The target is a DUF2188 domain-containing protein from Rhizobiaceae.

Target sequence: MPNFNYKRAAGIYSGKTTFRSASAPRYRRFETAAEAVQFAVEELSGATQRGCVLEMDELRLNHTQIVELYESAAFPLARRER

Starting nanobody, numbered sequentially rather than by an antibody scheme: QVQLVESGGGLVQAGGSLRLSCAASGFIFSEAGMAWYRQAPGKQRELVAAIMKLGLTVYADFVKGRFTISRGNAKNTVYLQMNSLSVEDTAVYYCATRLRLPSGRYEDYWGQGTQVTVSS

In silico complex, binder last:
Amino acid sequence: MPNFNYKRAAGIYSGKTTFRSASAPRYRRFETAAEAVQFAVEELSGATQRGCVLEMDELRLNHTQIVELYESAAFPLARRER
Amino acid sequence: QVQLVESGGGLVQAGGSLRLSCAASGFIFSEAGMAWYRQAPGKQRELVAAIMKLGLTVYADFVKGRFTISRGNAKNTVYLQMNSLSVEDTAVYYCATRLRLPSGRYEDYWGQGTQVTVSS
Repeated sequence: MPNFNYKRAAGIYSGKTTFRSASAPRYRRFETAAEAVQFAVEELSGATQRGCVLEMDELRLNHTQIVELYESAAFPLARRER
Repeated sequence: QVQLVESGGGLVQAGGSLRLSCAASGFIFSEAGMAWYRQAPGKQRELVAAIMKLGLTVYADFVKGRFTISRGNAKNTVYLQMNSLSVEDTAVYYCATRLRLPSGRYEDYWGQGTQVTVSS
């Protein structure tokens, strides 16, 4: 059951080992899931972005779900203009 | 024209239930996420719940399992089932969506709101 909350702490795993090298996935923790969503959409790009996973407690969200959360009317942060 | 119309509000005693509806038109409903907000007098508008097009749901902490957001694709309608209501839930409840314009920019659309009043 997805039970997401923009205000809870969350992290982003990125950097798949299958892409070019055997490096460990990178992990970055954010005080709020809204910030994690924003980071994943606005700061990551390409394959790194498409392969990232948001983690909040036991919840894991893929790129498609992260984009939906970013594009939602409920997204609480000011978005970077594109 | 994008239009969001809330209904189902009213006066209810504490502990009671209400089901809000938001009828949507003027956009492809199945491709959009929907949200419920509320605003009490003198307070800022706050998120209550949101539902993404593929069913992922978001709830504010104050909901504490009492409300359930859902969507009916056949009726272009989003719902908010509100149970175990308390006086603190008294507010105008707004339906909202964010759509991408042809320019590529995003625009938020809001309904007119429906009043929920919880008496003790």

The structures and binding outcomes here are all predictions, with no experimental measurements behind them.

## Trial 1: M52I and K53F

In the binder's CDR2 loop, Met52 rests against the target's Glu68, Leu69 and Ser72, and Lys53 also meets Glu68. Is a variant with M52I and K53F a poorer binder than the starting design?

Yes, it is predicted to be far poorer, and the starting design stays. The variant has no reliable placement on the target. Branched isoleucine may fit worse than flexible methionine, or phenylalanine may be a poor partner for glutamate, but the two effects cannot be separated.

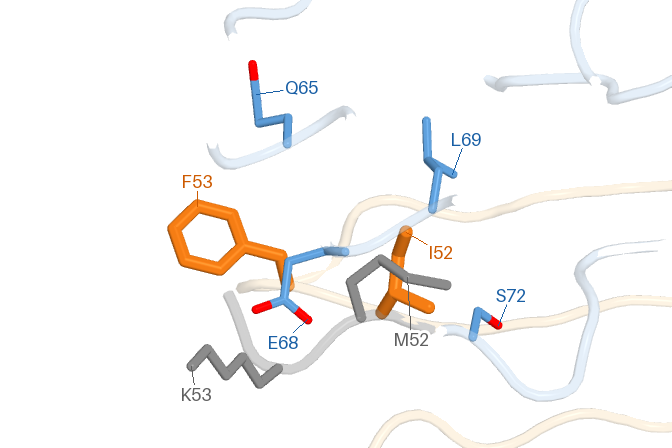
M52I and K53F near the target's Glu68, Leu69 and Ser72, with old side chains gray, new ones orange and target residues blue. Only one of the repeated predictions is pictured each time, with dashes for its possible hydrogen bonds; the text counts only contacts that most of the models share.

## Trial 2: G33P

The binder's Gly33, in CDR1, makes no lasting contact with the target. How does G33P affect recognition?

Predicted recognition suffers greatly, so glycine stays. No convincing complex emerges. Proline restricts the backbone far more than glycine does, so it may distort the structure supporting the binding loops.

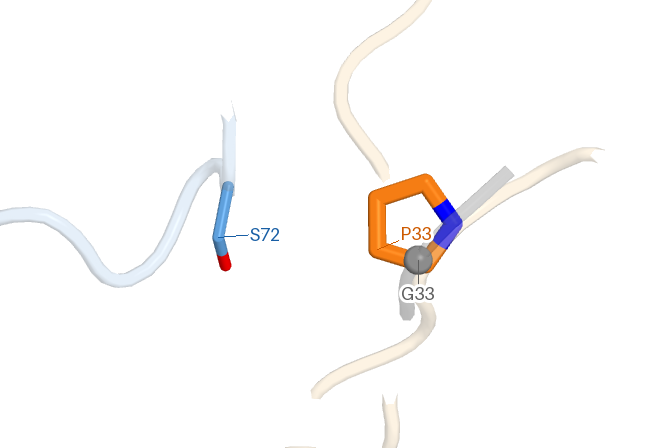
G33P, shown with the target's Ser72.

## Trial 3: R98D

Arg98, in the binder's CDR3, hydrogen-bonds to the backbone of the target's Ser72 and lies against Ser72, Ala73 and the similarly charged Arg79. Does R98D undermine what the best design so far does well?

Yes, it severely undermines predicted binding and is dropped. The binder's position becomes uncertain. Although aspartate could attract Arg79, it is probably too short to replace arginine's contacts.

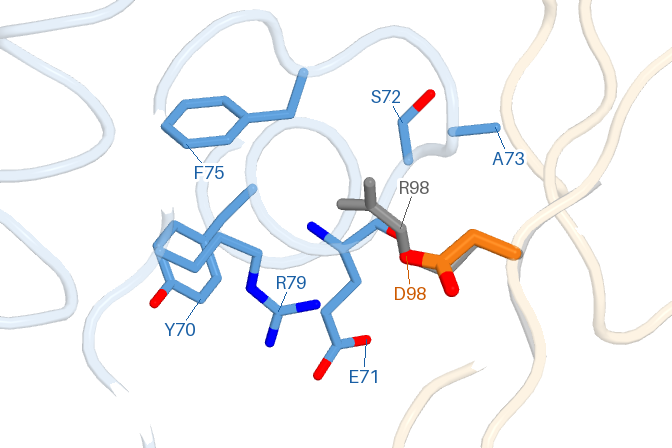
R98D laid onto the earlier design's pose, near the target's Ser72, Ala73 and Arg79.

## Trial 4: L56K and T97L

The binder's Leu56, in CDR2, nestles against the target's Leu61 and Leu69, while Thr97 in CDR3 grazes the target's Ala73. Would you keep or drop a variant with L56K and T97L?

Drop it, because predicted binding suffers badly. No dependable bound arrangement remains. Placing a charge against two leucines is a plausible cause, though the bulkier residue at position 97 could also contribute.

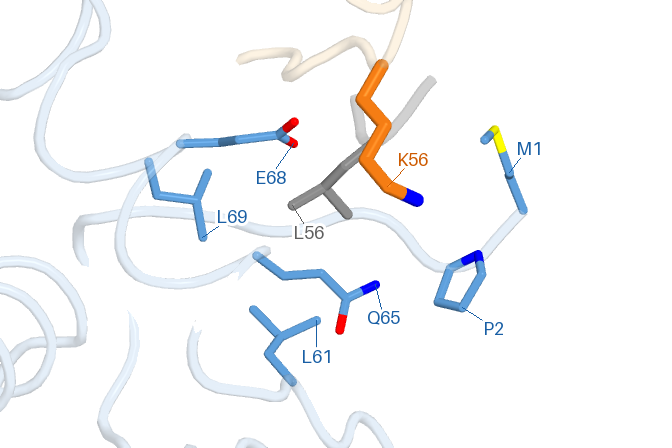
L56K among target residues including Leu61, Gln65 and Leu69.

## Trial 5: L54D

Leu54, in the binder's CDR2, only brushes the target's Glu68. Is the L54D variant a poorer binder than the best design so far?

No, it is predicted to bind better, and L54D is carried forward. Asp54 sits close to Glu68, where like charges should repel, so this contact does not explain the gain. One possibility is that a position with so little packing suits a polar side chain better than a greasy one.

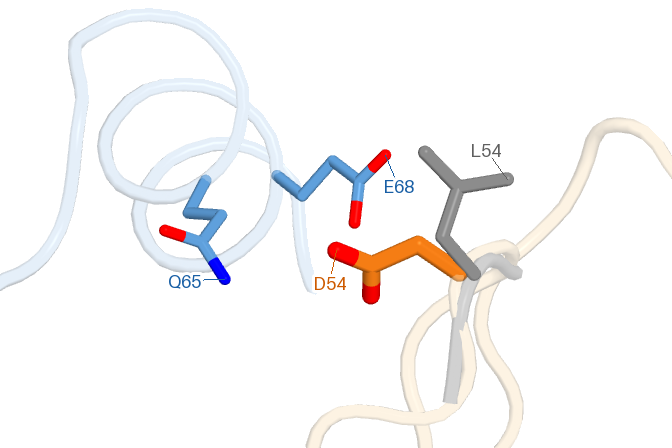
L54D beside the target's Gln65 and Glu68.

## Trial 6: Y59K

The binder's Tyr59, also in CDR2, makes only glancing contact with the target's Phe4 and Asn5. What does Y59K do to recognition?

Predicted recognition improves, and Y59K joins L54D. Lys59 lies against the target's Asn3, and its backbone hydrogen-bonds to that of Phe4. Since this bond does not involve the side chain, lysine may help by letting the two backbones settle together.

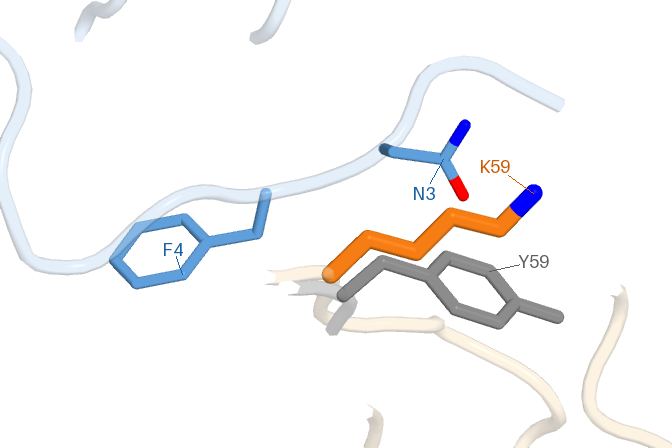
Y59K alongside the target's Asn3 and Phe4.

## Trial 7: D54P and K59V

The binder now has Asp54 near the target's Glu68, and Lys59 engaging the target's Asn3 and Phe4. Do D54P and K59V together undermine the best design so far?

Yes, predicted binding is worse, so Asp54 and Lys59 stay. Pro54 has no consistent target contact, while Val59 preserves both the Asn3 contact and the backbone bond to Phe4. The contacts offer little explanation. Proline may strain the loop, but neither edit is tested alone.

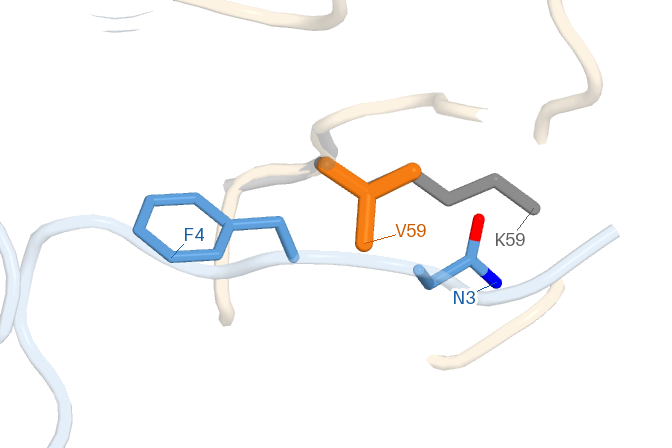
K59V alongside the target's Asn3 and Phe4.

## Trial 8: K53Q and R98Q

The binder's Lys53 leans on the target's Glu68, and its Arg98 on the target's Ser72, Ala73 and Arg79. Is a variant with K53Q and R98Q one to keep or drop?

It is one to drop, with far weaker predicted binding. The binder no longer finds a well-defined position. Glutamine is neutral and shorter than either original residue, so lost charge or reach, at either site, could be responsible.

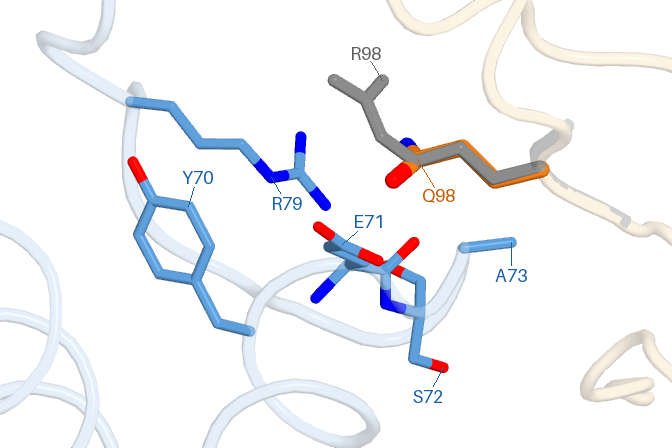
R98Q laid onto the earlier design's pose, near the target's Ser72, Ala73 and Arg79.

## Trial 9: D54E

The binder's Asp54 holds its negative charge close to the target's Glu68. Does D54E make a poorer binder than the best design so far?

No, the two are predicted to be about equivalent, and Asp54 is retained. Glu54 also sits near Glu68. The position appears to tolerate either length of acidic side chain.

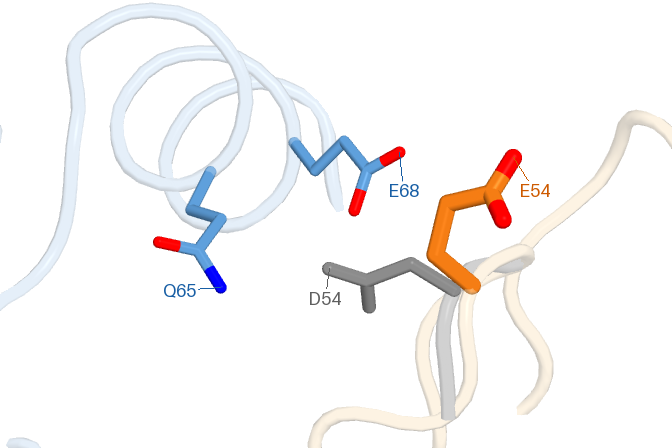
D54E beside the target's Gln65 and Glu68.

## Trial 10: G55T and V58Y

In the binder's CDR2, Gly55 skims the target's Met1, and Val58 fits against the target's Phe4 and Tyr6. How does recognition respond to G55T with V58Y?

Predicted recognition suffers heavily, and neither edit is kept. There is no trustworthy complex to inspect. Tyrosine may be too large for valine's place beside the two rings, or threonine may hinder a turn that glycine allows.

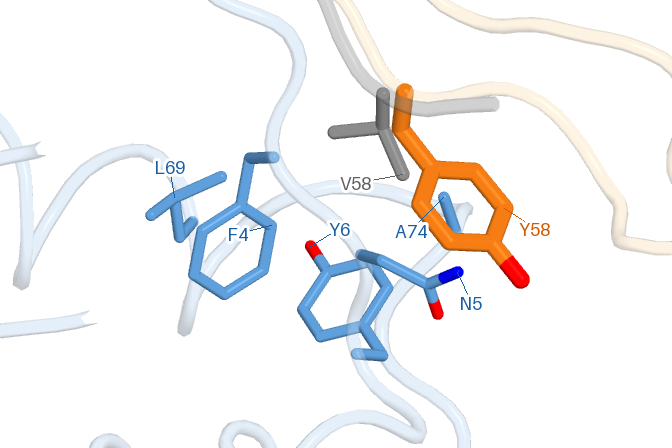
V58Y among target residues including Phe4, Tyr6 and Leu69.

## Trial 11: A96F

Ala96, in the binder's CDR3, just reaches the target's Ala73. Does A96F undermine what the best design so far achieves?

Yes, modelled binding falls sharply, and alanine stays. Phe96 makes fuller contact with Ala73, but the binder's Leu47 loses the target's Tyr6, and its Arg98 loses the packing against the target's Ser72 and Arg79. The large ring probably props the surfaces apart, so a local gain costs contacts elsewhere.

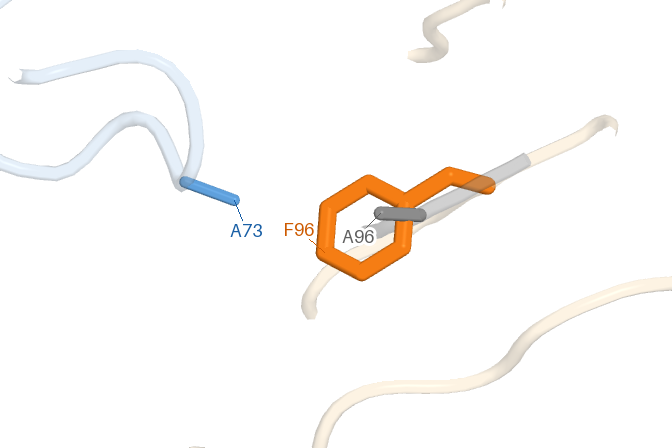
A96F next to the target's Ala73.

## Trial 12: R98D

With Asp54 and Lys59 in place, the binder's Arg98 still lies along the target's Ser72, Ala73 and positively charged Arg79. Would you keep or drop R98D in this setting?

Drop it, as predicted binding is again far worse. The variant cannot be placed with confidence. The repeated result suggests that arginine's reach and packing outweigh any repulsion from Arg79.

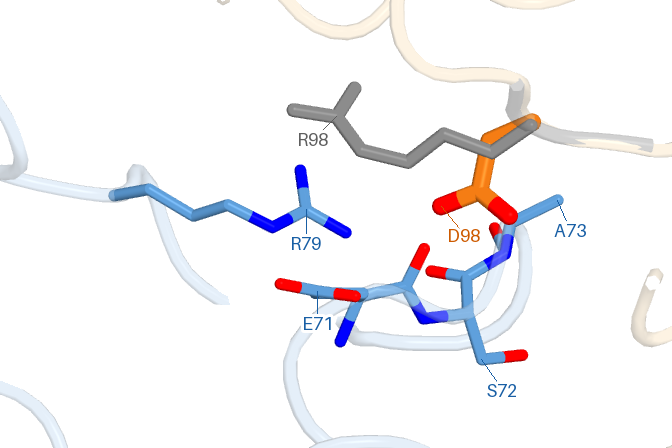
R98D laid onto the earlier design's pose, with the target's Glu71, Ser72, Ala73 and Arg79.

## Trial 13: Y106F and D108T

In the binder's CDR3, Tyr106 rests against the target's Glu71 and hydrogen-bonds to it, while Asp108 has no regular target contact. Is a variant with Y106F and D108T a poorer binder than the best design so far?

No, it is computed to be a better binder, and both edits are carried forward. Phe106 still lies against Glu71, without the hydrogen bond, and Thr108 lightly touches the target's Ala73. That bond therefore seems dispensable. Removing a charge at position 108 may help, but neither edit can be credited alone.

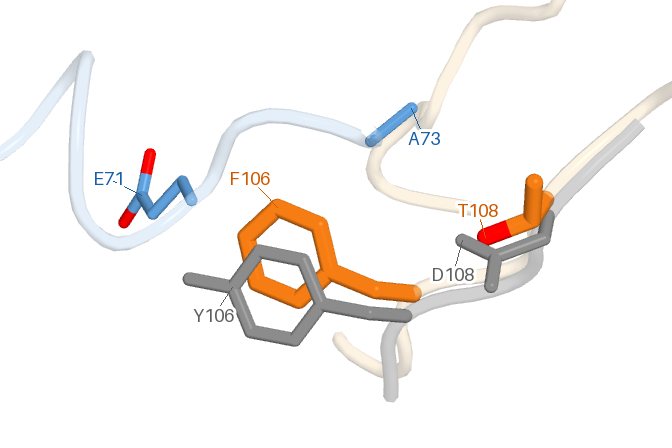
Y106F and D108T with the target's Glu71 and Ala73.

## Trial 14: A96M

The binder's Ala96 still has only faint contact with the target's Ala73. What effect does A96M have on recognition?

Predicted recognition is much worse, and the edit is discarded. Met96 presses against Ala73, while the binder's Leu47 and Arg98 lose the same contacts as with phenylalanine. Even a flexible side chain causes this disruption, which points to size as the problem.

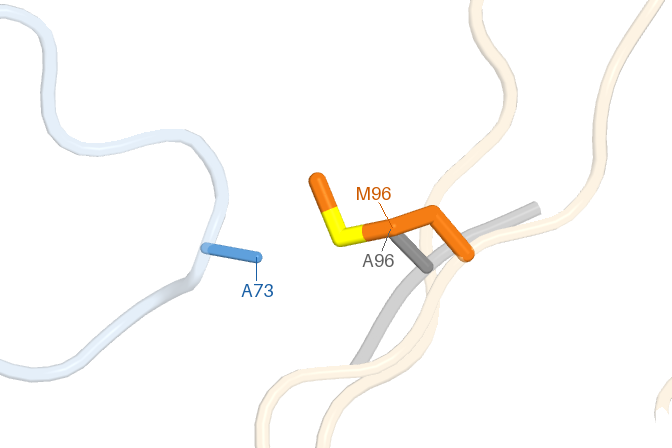
A96M next to the target's Ala73.

## Trial 15: K53R

In the best design so far, the binder's Lys53 both lies against the target's Glu68 and forms a salt bridge with it. Does K53R undermine this design?

No, it keeps pace in the prediction, though without a gain Lys53 stays. Arg53 remains against Glu68 but lacks the salt bridge. A long, positive side chain may be enough here, without that exact pairing.

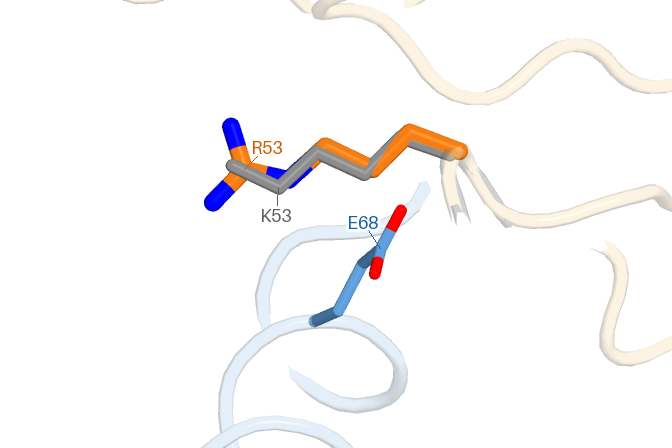
K53R beside the target's Glu68.

## Trial 16: F106S

The binder's Phe106 sits against the target's Glu71. Would you keep the F106S variant or drop it?

Either would do, since predicted binding hardly shifts, and Phe106 is retained. Ser106 scarcely reaches Glu71, but the binder's Arg98 gains a salt bridge to that residue, and its Tyr37 gains contact with the target's Ala74. These additions may offset the loss of the ring.

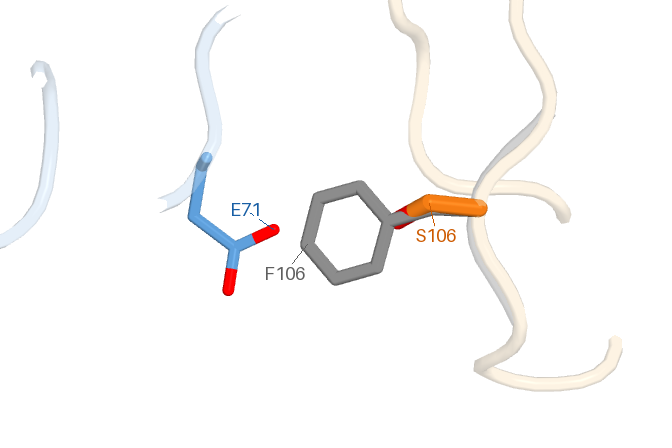
F106S beside the target's Glu71.

## Trial 17: T97D

The binder's Thr97 makes marginal contact with the target's Ala73. Is the T97D variant a poorer binder than the best design so far?

Yes, it is expected to be far poorer, so threonine stays. No clear binding position emerges. So slight a contact hardly explains the loss, but a new charge at the base of CDR3 might disturb the loop and the neighbouring Arg98.

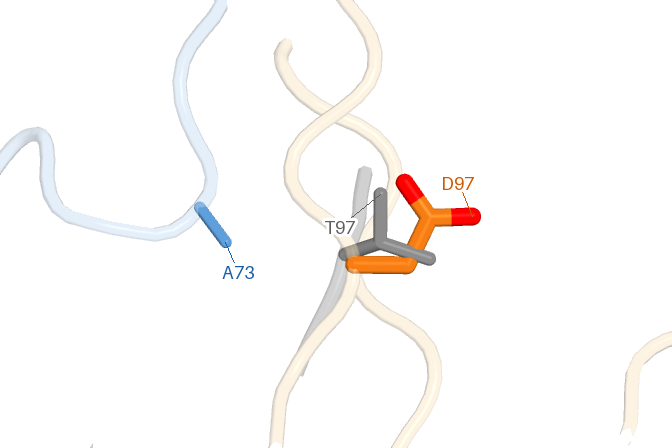
T97D laid onto the earlier design's pose, near the target's Ala73.

## What the target wants

The best design overall carries L54D, Y59K, Y106F and D108T. It is predicted to bind far better than the starting nanobody, with a confidently modelled interface.

Final sequence: QVQLVESGGGLVQAGGSLRLSCAASGFIFSEAGMAWYRQAPGKQRELVAAIMKDGLTVKADFVKGRFTISRGNAKNTVYLQMNSLSVEDTAVYYCATRLRLPSGRFETYWGQGTQVTVSS

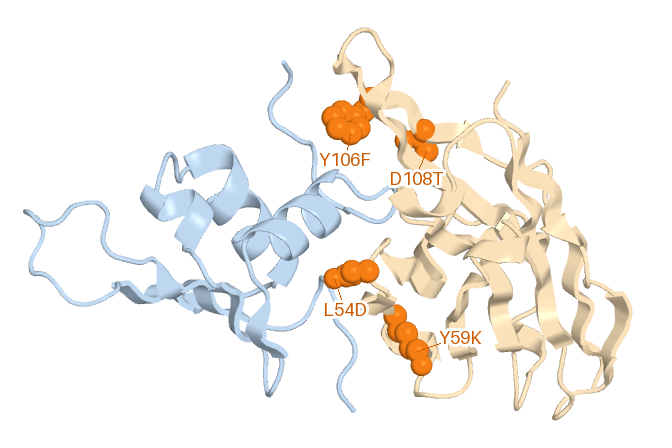
The final complex, with the target pale blue, the binder pale orange and side chains that differ from the start as orange spheres.

The predictions favor a binder whose CDR2 covers the target's helix around Glu68 and Leu69, using hydrophobic Met52 and Leu56 and a long, positive residue at 53. Either acidic residue suits binder position 54, and in the final model Asp54 hydrogen-bonds to the target's Gln65. The binder's Thr57 and Lys59 form backbone bonds with the target's Phe4, while compact Val58 fits against the target's Phe4 and Tyr6.

In CDR3, the predictions favor long Arg98 across the target's Ser72, Ala73 and Arg79, with small Ala96 nearby. With Thr108 present, position 106 accepts phenylalanine or serine. The binder's framework adds Tyr37, Leu47 and Asp61 to the interface, although no trial varies them.

The predictions argue against bulk at binder position 96, aspartate at 97 or 98, and proline at 33. They also suggest caution with isoleucine at 52, neutral residues at 53, lysine at 56 and tyrosine at 58, though that evidence comes only from paired edits.